Designing a minibinder against NADH-quinone oxidoreductase subunit E

Our target is NADH-quinone oxidoreductase subunit E from Shewanella: MANRPQQAIPIALVETDASGLSEKEQHGIDALISHSPQLAGITIDALKLIQAERGWISDASLNALSIYTNIPVADLDSVATFYNLIFRQPVGTIVLHPCDGISCDLMGAEHIRQCLSHHLNINAGETTADNHFTLIPLPCLGACDKAPVMIANKQLFENMTETEIPELIRALGEVNK

Our starting minibinder is: SELMEEIFRIDDKARAALDSAEAFRDVERDQHERLMEFLRRFEEGEDDEDELEFLFDFFLMDMMEAHEMHRARMRAQQ

Predicted complex (target, then binder):
Amino acid sequence: MANRPQQAIPIALVETDASGLSEKEQHGIDALISHSPQLAGITIDALKLIQAERGWISDASLNALSIYTNIPVADLDSVATFYNLIFRQPVGTIVLHPCDGISCDLMGAEHIRQCLSHHLNINAGETTADNHFTLIPLPCLGACDKAPVMIANKQLFENMTETEIPELIRALGEVNK
Amino acid sequence: SELMEEIFRIDDKARAALDSAEAFRDVERDQHERLMEFLRRFEEGEDDEDELEFLFDFFLMDMMEAHEMHRARMRAQQ
């Protein structure tokens, strides 16, 4: 059995009860139910809440949510699989969020996304083989005068050009090694 | 909770604007302002970082969902 990757960020440790959800998660789910009384209406928001806490939606997380809400796990899985914003696999150490959209593409954002995909050898939504990068484009951020933009490692990169991408990826590859 | 009330308020605003390109531009402006505030807070390190990361990740997912729904609504109007 291989050891855990030295460079991967561990899943945040959470205190859980018999349902498998933390008190924070339970309070958030309760608030969603109170805001929208139909359980079908809260499914995507509940998944977002768990993903924001845990980074992605594992089978264990899905089962814990099913136990807590009494929503069948198959229904939760169907919603999670249908929505591209819900990640059913672990994310890489660094998630790259280049801008995506017509306004951004007029400023060259499509070319930047293509360069990222080519340099990393992955498509949107995928993680590099070394588990370091996940590519998840975000919609136009309302900053067209600064486009192309990308969010990575809690930073905003503006006025991106193709020529800086190899060095940018190299530098981000050193984060949390 | 105050955290969840903030999340609900923003989601409701986006849902109200899904059918109008002009109204959704106001949503995009609000999303940009909120994004810049998150990035500033990360740089300054002034809050509970785990809570800030939770809010940021939820915000990014809300932004993605709203834009997907808006694109679908605008496509259906052609």
């Amino acid at each position: 059995m291989a050891n855990r990757p030295q460079q991967a960020i561990p899943i945040a440790l959470v205190e859980t009860d018999a349902s498998g959800l933390s008190e924070k998660e339970q309070h958030g789910i309760d608030a969603l139910i109170s805001h929208s009384p139909q359980l079908a209406g809260i499914t995507i928001d509940a998944l977002k809440l768990i993903q924001a806490e845990r980074g992605w939606i594992s089978d264990a997380s899905l089962n814990a949510l099913s136990i807590y809400t009494n929503i069948p796990v198959a229904d939760l899985d169907s919603v999670a699989t249908f929505y591209n914003l819900i990640f059913r696999q672990p994310v890489g150490t660094i998630v790259l969020h280049p801008c995506d959209g017509i306004s951004c593409d007029l400023m060259g954002a499509e070319h930047i996304r293509q360069c990222l995909s080519h340099h990393l050898n992955i498509n949107a939504g995928e993680t590099t083989a070394d588990n370091h990068f996940t590519l998840i484009p975000l919609p136009c951020l309302g900053a067209c005068d600064k486009a192309p933009v990308m969010i990575a490692n809690k930073q905003l990169f503006e006025n991106m050009t193709e020529t800086e991408i190899p060095e940018l990826i190299r530098a981000l590859g050193e984060v949390n090694k | 909770s105050e955290l969840m009330e903030e999340i609900f308020r923003i989601d409701d605003k986006a849902r109200a604007a899904l059918d109008s390109a002009e109204a959704f531009r106001d949503v995009e402006r609000d999303q940009h302002e909120r994004l810049m505030e998150f990035l500033r807070r990360f740089e300054e390190g002034e809050d509970d970082e785990d809570e800030l990361e939770f809010l940021f990740d939820f915000f990014l997912m809300d932004m993605m969902e709203a834009h997907e729904m808006h694109r679908a609504r605008m496509r259906a109007q052609q």

Every structure and binding effect here is predicted by a model, so please take none of them as an experimental result.

Step one changes the binder from F to L at position 8 and R to F at position 71. F8 rests against the target's A31, L32 and H35, while R71 only grazes its D100. Computationally, this binder compares very unfavorably with the reference, meaning our best design so far, here the starting one. It has no reliable placement on the target. Leucine may cover that patch less well than a ring, but either substitution could be responsible, and we keep neither.

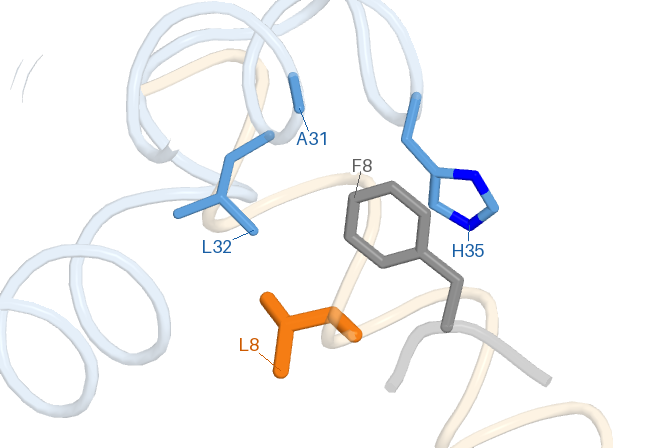
F to L at position 8, overlaid on the reference pose, with the old side chain gray, the new one orange, and target A31, L32 and H35 blue. Dashes in these pictures mark polar contacts in a single prediction; the text counts only contacts that most of the models share.

Step two is M to Q at position 36 and D to R at position 57. M36 touches target L156, and D57 touches target A52. For this variant, predicted affinity falls far below the reference. Q36 only brushes target L156 and E158, R57 still meets A52, and binder E51 loses its salt bridge to target K24. Weaker hydrophobic packing or the reversed charge could explain the drop.

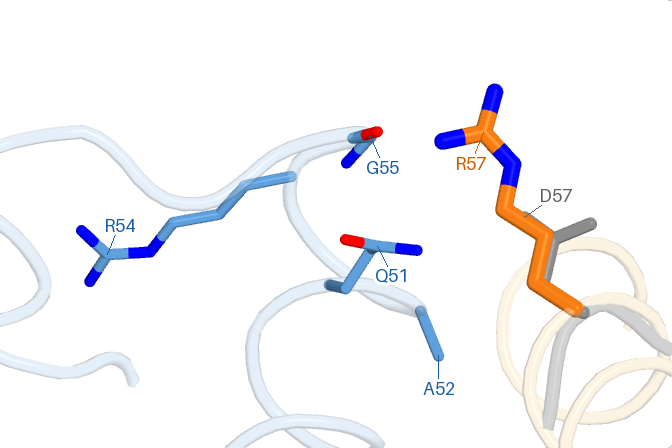
D to R at position 57, with target Q51, A52, R54 and G55.

Step three brings D to E at position 62 and E to M at position 65. Both original acids form salt bridges with target K48 while sitting near the like-charged target D45, and E65 also touches target I44 and L85. With these substitutions, modelled binding suffers badly. No dependable pose emerges, so we can only suspect that disturbing the acids around K48 matters.

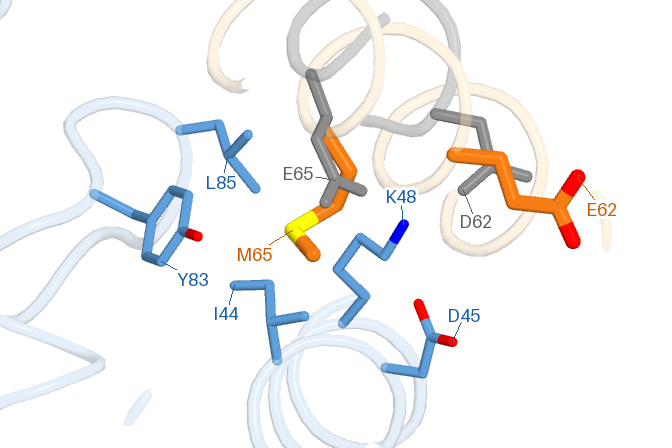
D to E at position 62 and E to M at position 65, overlaid on the reference pose, with target I44, D45, K48 and L85.

Step four is M to Q at position 4 and E to R at position 53. M4 hardly reaches target L32, while E53 lies against target K154 and pairs with its charge. This is likely a major setback for predicted binding. The binder's placement becomes uncertain, perhaps because an arginine facing a lysine turns attraction into repulsion.

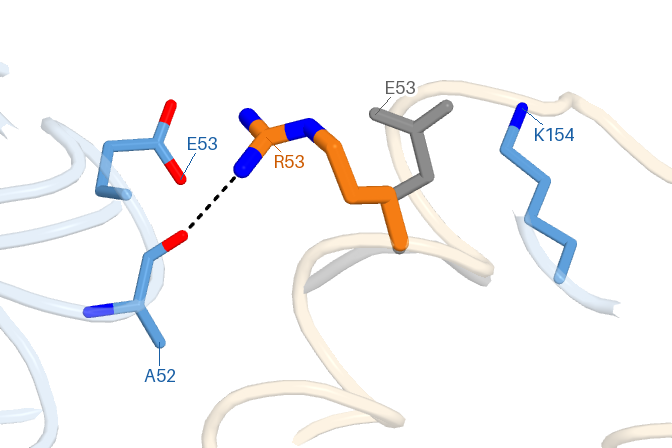
E to R at position 53, with target A52, E53 and K154.

In step five we have H to I at position 32 and E to V at position 49. H32 sits on target L141, G142 and A143, hydrogen bonding to the L141 backbone, while E49 skims target K154. Next to the reference, this variant is predicted to bind far worse. There is no trustworthy pose to inspect, but an isoleucine side chain cannot make that hydrogen bond, which may be part of the cost.

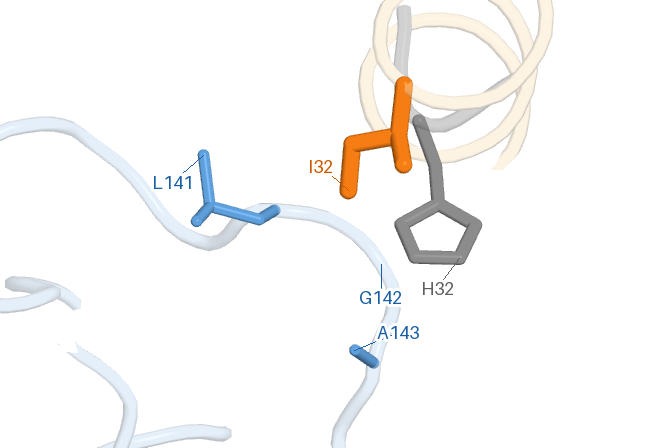
H to I at position 32, overlaid on the reference pose, with target L141, G142 and A143.

Step six pairs M to Q at position 63 with E to F at position 65. M63 lies across target L138, P139 and L141, and E65, you recall, bridges to target K48. Computationally, the binder carrying both compares very poorly with the reference. It finds no clear pose. Plausibly, glutamine is too polar for its hydrophobic surroundings, and phenylalanine cannot replace a charge pair.

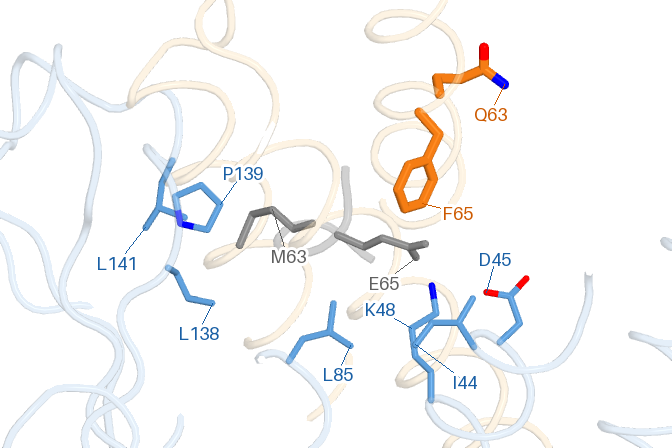
M to Q at position 63 and E to F at position 65, overlaid on the reference pose, with target K48, L85, L138, P139 and L141.

Step seven is F to K at position 54 and F to E at position 58. F54 contacts target K24, L49, A52 and E53, and F58 contacts target K48 and L49. For this variant, expected affinity drops steeply relative to the reference. No convincing complex forms. The rings probably shield L49 and the carbon chains of the lysines from water, a job that charged side chains do poorly.

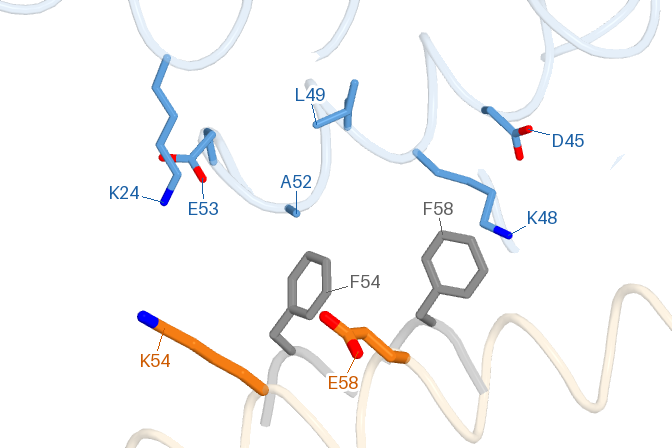
F to K at position 54 and F to E at position 58, with target K24, K48, L49, A52 and E53.

Step eight repeats F to L at position 8, now with M to A at position 64. F8 covers the target patch around L32, and M64 reaches target L85, I136 and L138. As for predicted binding, it suffers greatly. The pose is unresolved. Alanine would probably leave a hydrophobic gap, although the substitution shared with step one could also account for the loss.

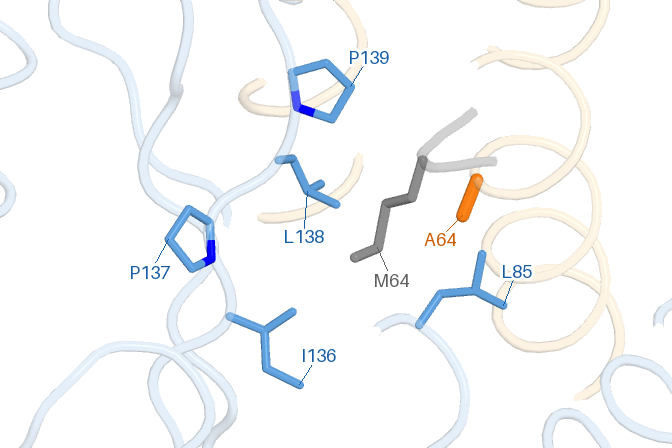
M to A at position 64, overlaid on the reference pose, with target L85, I136 and L138.

Step nine is D to T at position 12 and E to Y at position 68. D12 just brushes target H35, and E68 has no consistent partner. By prediction, this is likely a large setback. T12 makes no lasting contact, and Y68 only grazes target F82 and Y83. The binder shifts, separating its E51 from target K24 and its L60 from target L138, which may cost more than the tyrosine offers.

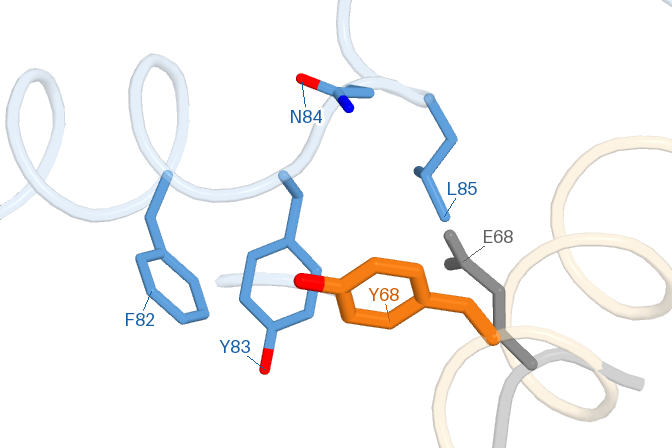
E to Y at position 68, with target F82, Y83, N84 and L85.

Step ten makes E to L at position 51 and E to L at position 65. These glutamates form salt bridges with target K24 and K48 respectively. Beside the reference, the variant binds far worse in the model. It cannot be placed with confidence. Leucine can form neither bridge, and the loss of E65 is a suspect in common with steps three and six.

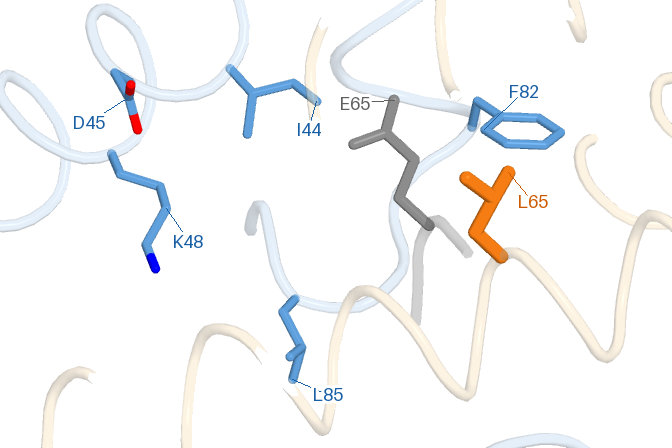
E to L at position 65, with target I44, D45, K48 and L85.

Step eleven is F to Y at position 58 and M to L at position 61. F58 leans on target K48 and L49, and M61 on target K48, Q51, A52 and L85. Computationally, this binder compares favorably with the reference and takes its place, so both substitutions carry forward. Y58 keeps the same partners, L61 keeps all but A52, and binder R15 gains a salt bridge to target D45. These conservative substitutions may refine the fit while preserving the packing, though we cannot divide the credit.

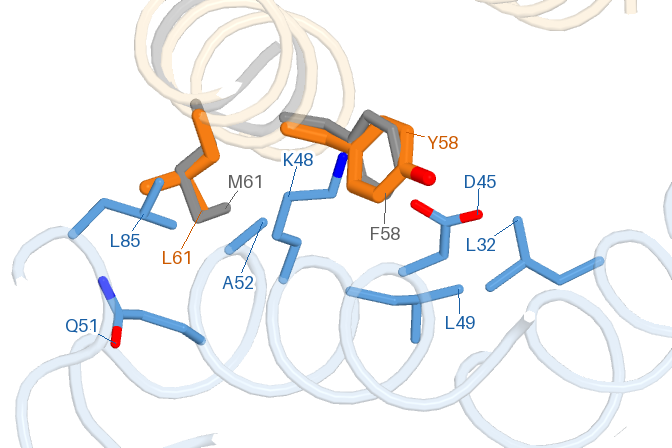
F to Y at position 58 and M to L at position 61, with target K48, L49, Q51, A52 and L85.

Step twelve is D to M at position 12 and F to L at position 42. In the new reference, D12 hydrogen bonds to target H35, and F42 rests on target K154. For this variant, computed affinity falls sharply. M12 has no stable contact, while L42 stays on K154. Binder D57 gains a salt bridge to that lysine, but binder L35, E51 and L61 lose target L141, K24 and L85 respectively. The missing hydrogen bond may contribute.

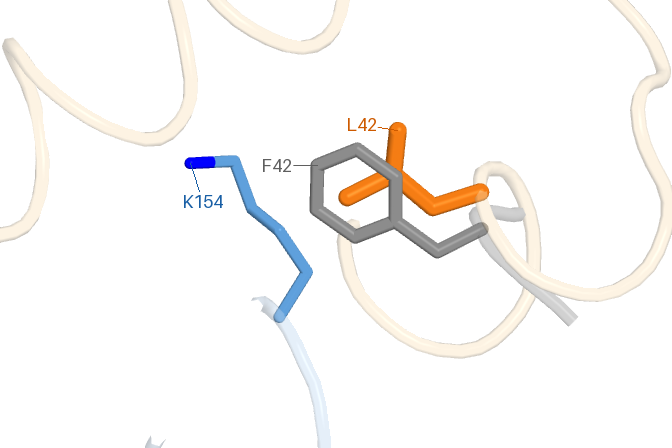
F to L at position 42, with target K154.

Step thirteen combines R to L at position 34 with F to L at position 42. R34 has no regular contact with the target, and F42 again starts on target K154. With this pair, predicted binding improves, and the variant becomes the reference. L34 stays off the target and L42 keeps K154. Binder D57 bridges to that lysine and binder L39 reaches target Q155, while binder E51, L61 and M63 lose target K24, L85 and L138 respectively. Notice that L42 and the D57 bridge also appear in step twelve, so neither guarantees a gain. The contacts do not explain what L34 might add.

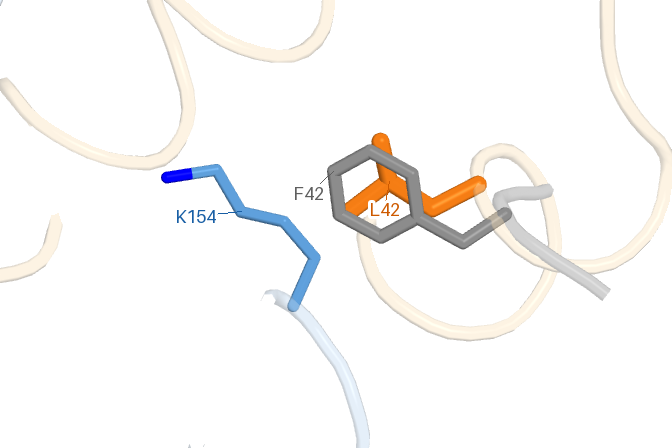
F to L at position 42, beside target K154.

Step fourteen is L to F at position 42 and Y to F at position 58. L42 touches target K154, and Y58 touches target K48 and L49. This is likely a setback for modelled binding, and the reference stands. Both phenylalanines keep those same partners, so the contacts offer no explanation. We learn only that L42 and Y58 are preferred together in this background.

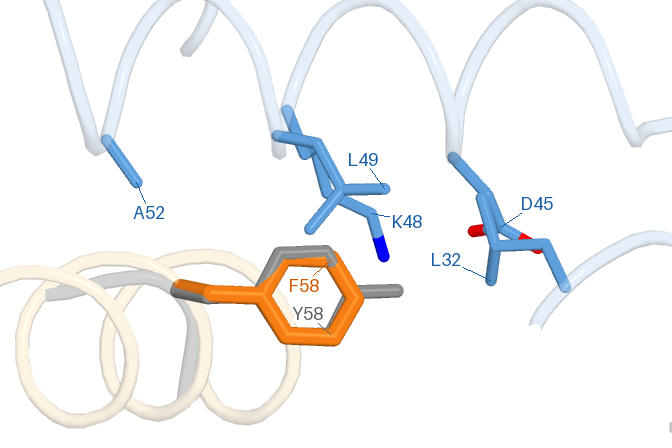
Y to F at position 58, with target D45, K48, L49 and A52.

Step fifteen is D to F at position 62 and H to F at position 67. D62 bridges to target K48 close to target D45, and H67 sits on target P139. Next to the reference, this variant is predicted to bind about equally well, and it is not carried forward. F62 lies against D45 and K48, and F67 keeps P139. Binder Y58 gains a hydrogen bond to the target's D45 backbone, but binder R15 approaches the like-charged K48, and binder M36 and E65 lose target L156 and I44 respectively. The gains and losses may simply cancel.

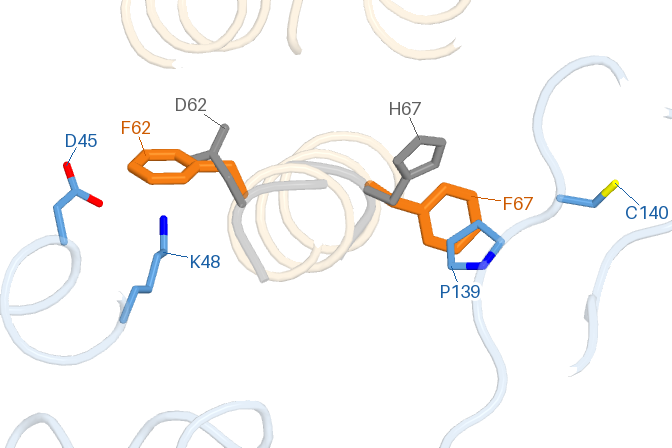
D to F at position 62 and H to F at position 67, with target D45, K48, P139 and C140.

Step sixteen is F to Y at position 8 and Y to E at position 58. F8 meets target A31, L32 and H35, and Y58 meets target K48 and L49. Computationally, this binder compares very unfavorably with the reference. Its pose is undetermined. As in step seven, glutamate may be a poor replacement for a ring even beside a lysine, although the added hydroxyl at position 8 could also interfere.

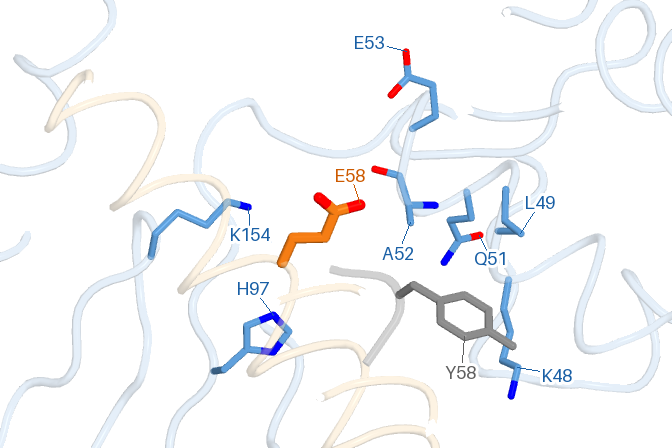
Y to E at position 58, overlaid on the reference pose, with target K48, L49, Q51 and A52.

Step seventeen is F to S at position 8 and D to S at position 12. F8 covers target A31, L32 and H35, and D12 hydrogen bonds to that histidine. For this variant, predicted affinity falls relative to the reference. Neither serine holds a contact, and binder R15 and L39 lose target D45 and Q155. Binder H32, E51 and L61 regain target G142, K24 and L85, apparently without making up the difference. Serine is probably too short to reach the patch.

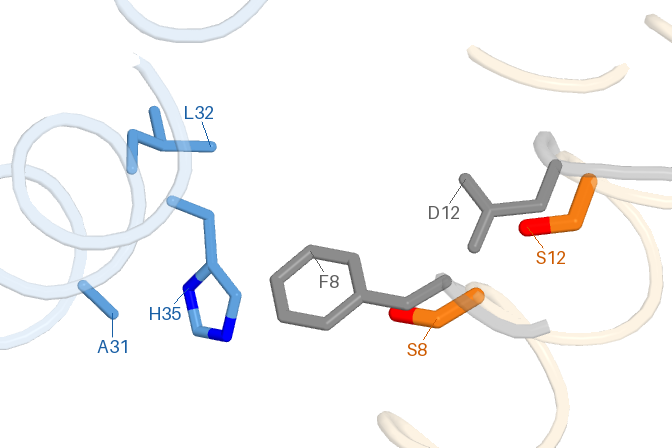
F to S at position 8 and D to S at position 12, with target A31, L32 and H35.

The best design overall is therefore the one from step thirteen, with R to L at position 34, F to L at position 42, F to Y at position 58 and M to L at position 61. It is predicted to bind better than the start, with a confidently modelled interface.

Its sequence is: SELMEEIFRIDDKARAALDSAEAFRDVERDQHELLMEFLRRLEEGEDDEDELEFLFDYFLLDMMEAHEMHRARMRAQQ

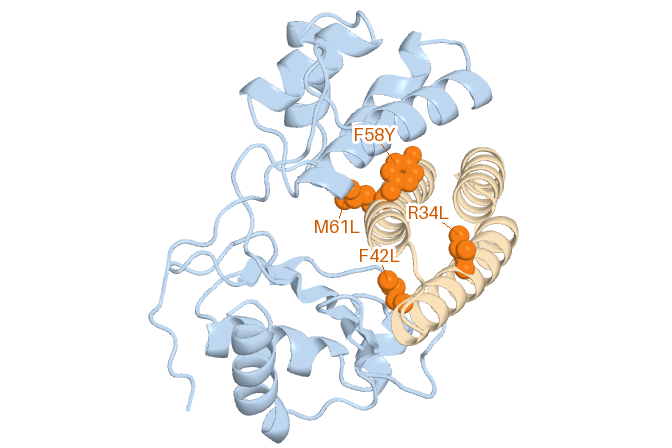
The whole final complex, with the target pale blue, the binder pale orange, and side chains that differ from the start as orange spheres.

So what does this target want? Every step changes a pair of residues, so claims about single positions remain inferences. The predictions favor aromatic rings at binder positions 8, 54 and 58, over the target helices bearing L32 and L49, with Y58 accompanied by L61. They favor keeping hydrophobic side chains at binder positions 36, 63 and 64, against target L156, L141 and L138, and they favor L42 beside target K154 when L34 comes with it.

Around that packing, they favor binder acids at 53 and 57 near target K154 and at 65 near target K48, plus hydrogen bonds from binder D12 to target H35 and from binder H32 to the target's L141 backbone. Some salt bridges look dispensable: the best design lacks the one from binder E51, and position 62 tolerates phenylalanine when position 67 has it too. What the predictions discourage is putting charges in place of the rings, trading hydrophobic contacts for tiny or polar side chains, and facing the target's lysines with positive charge.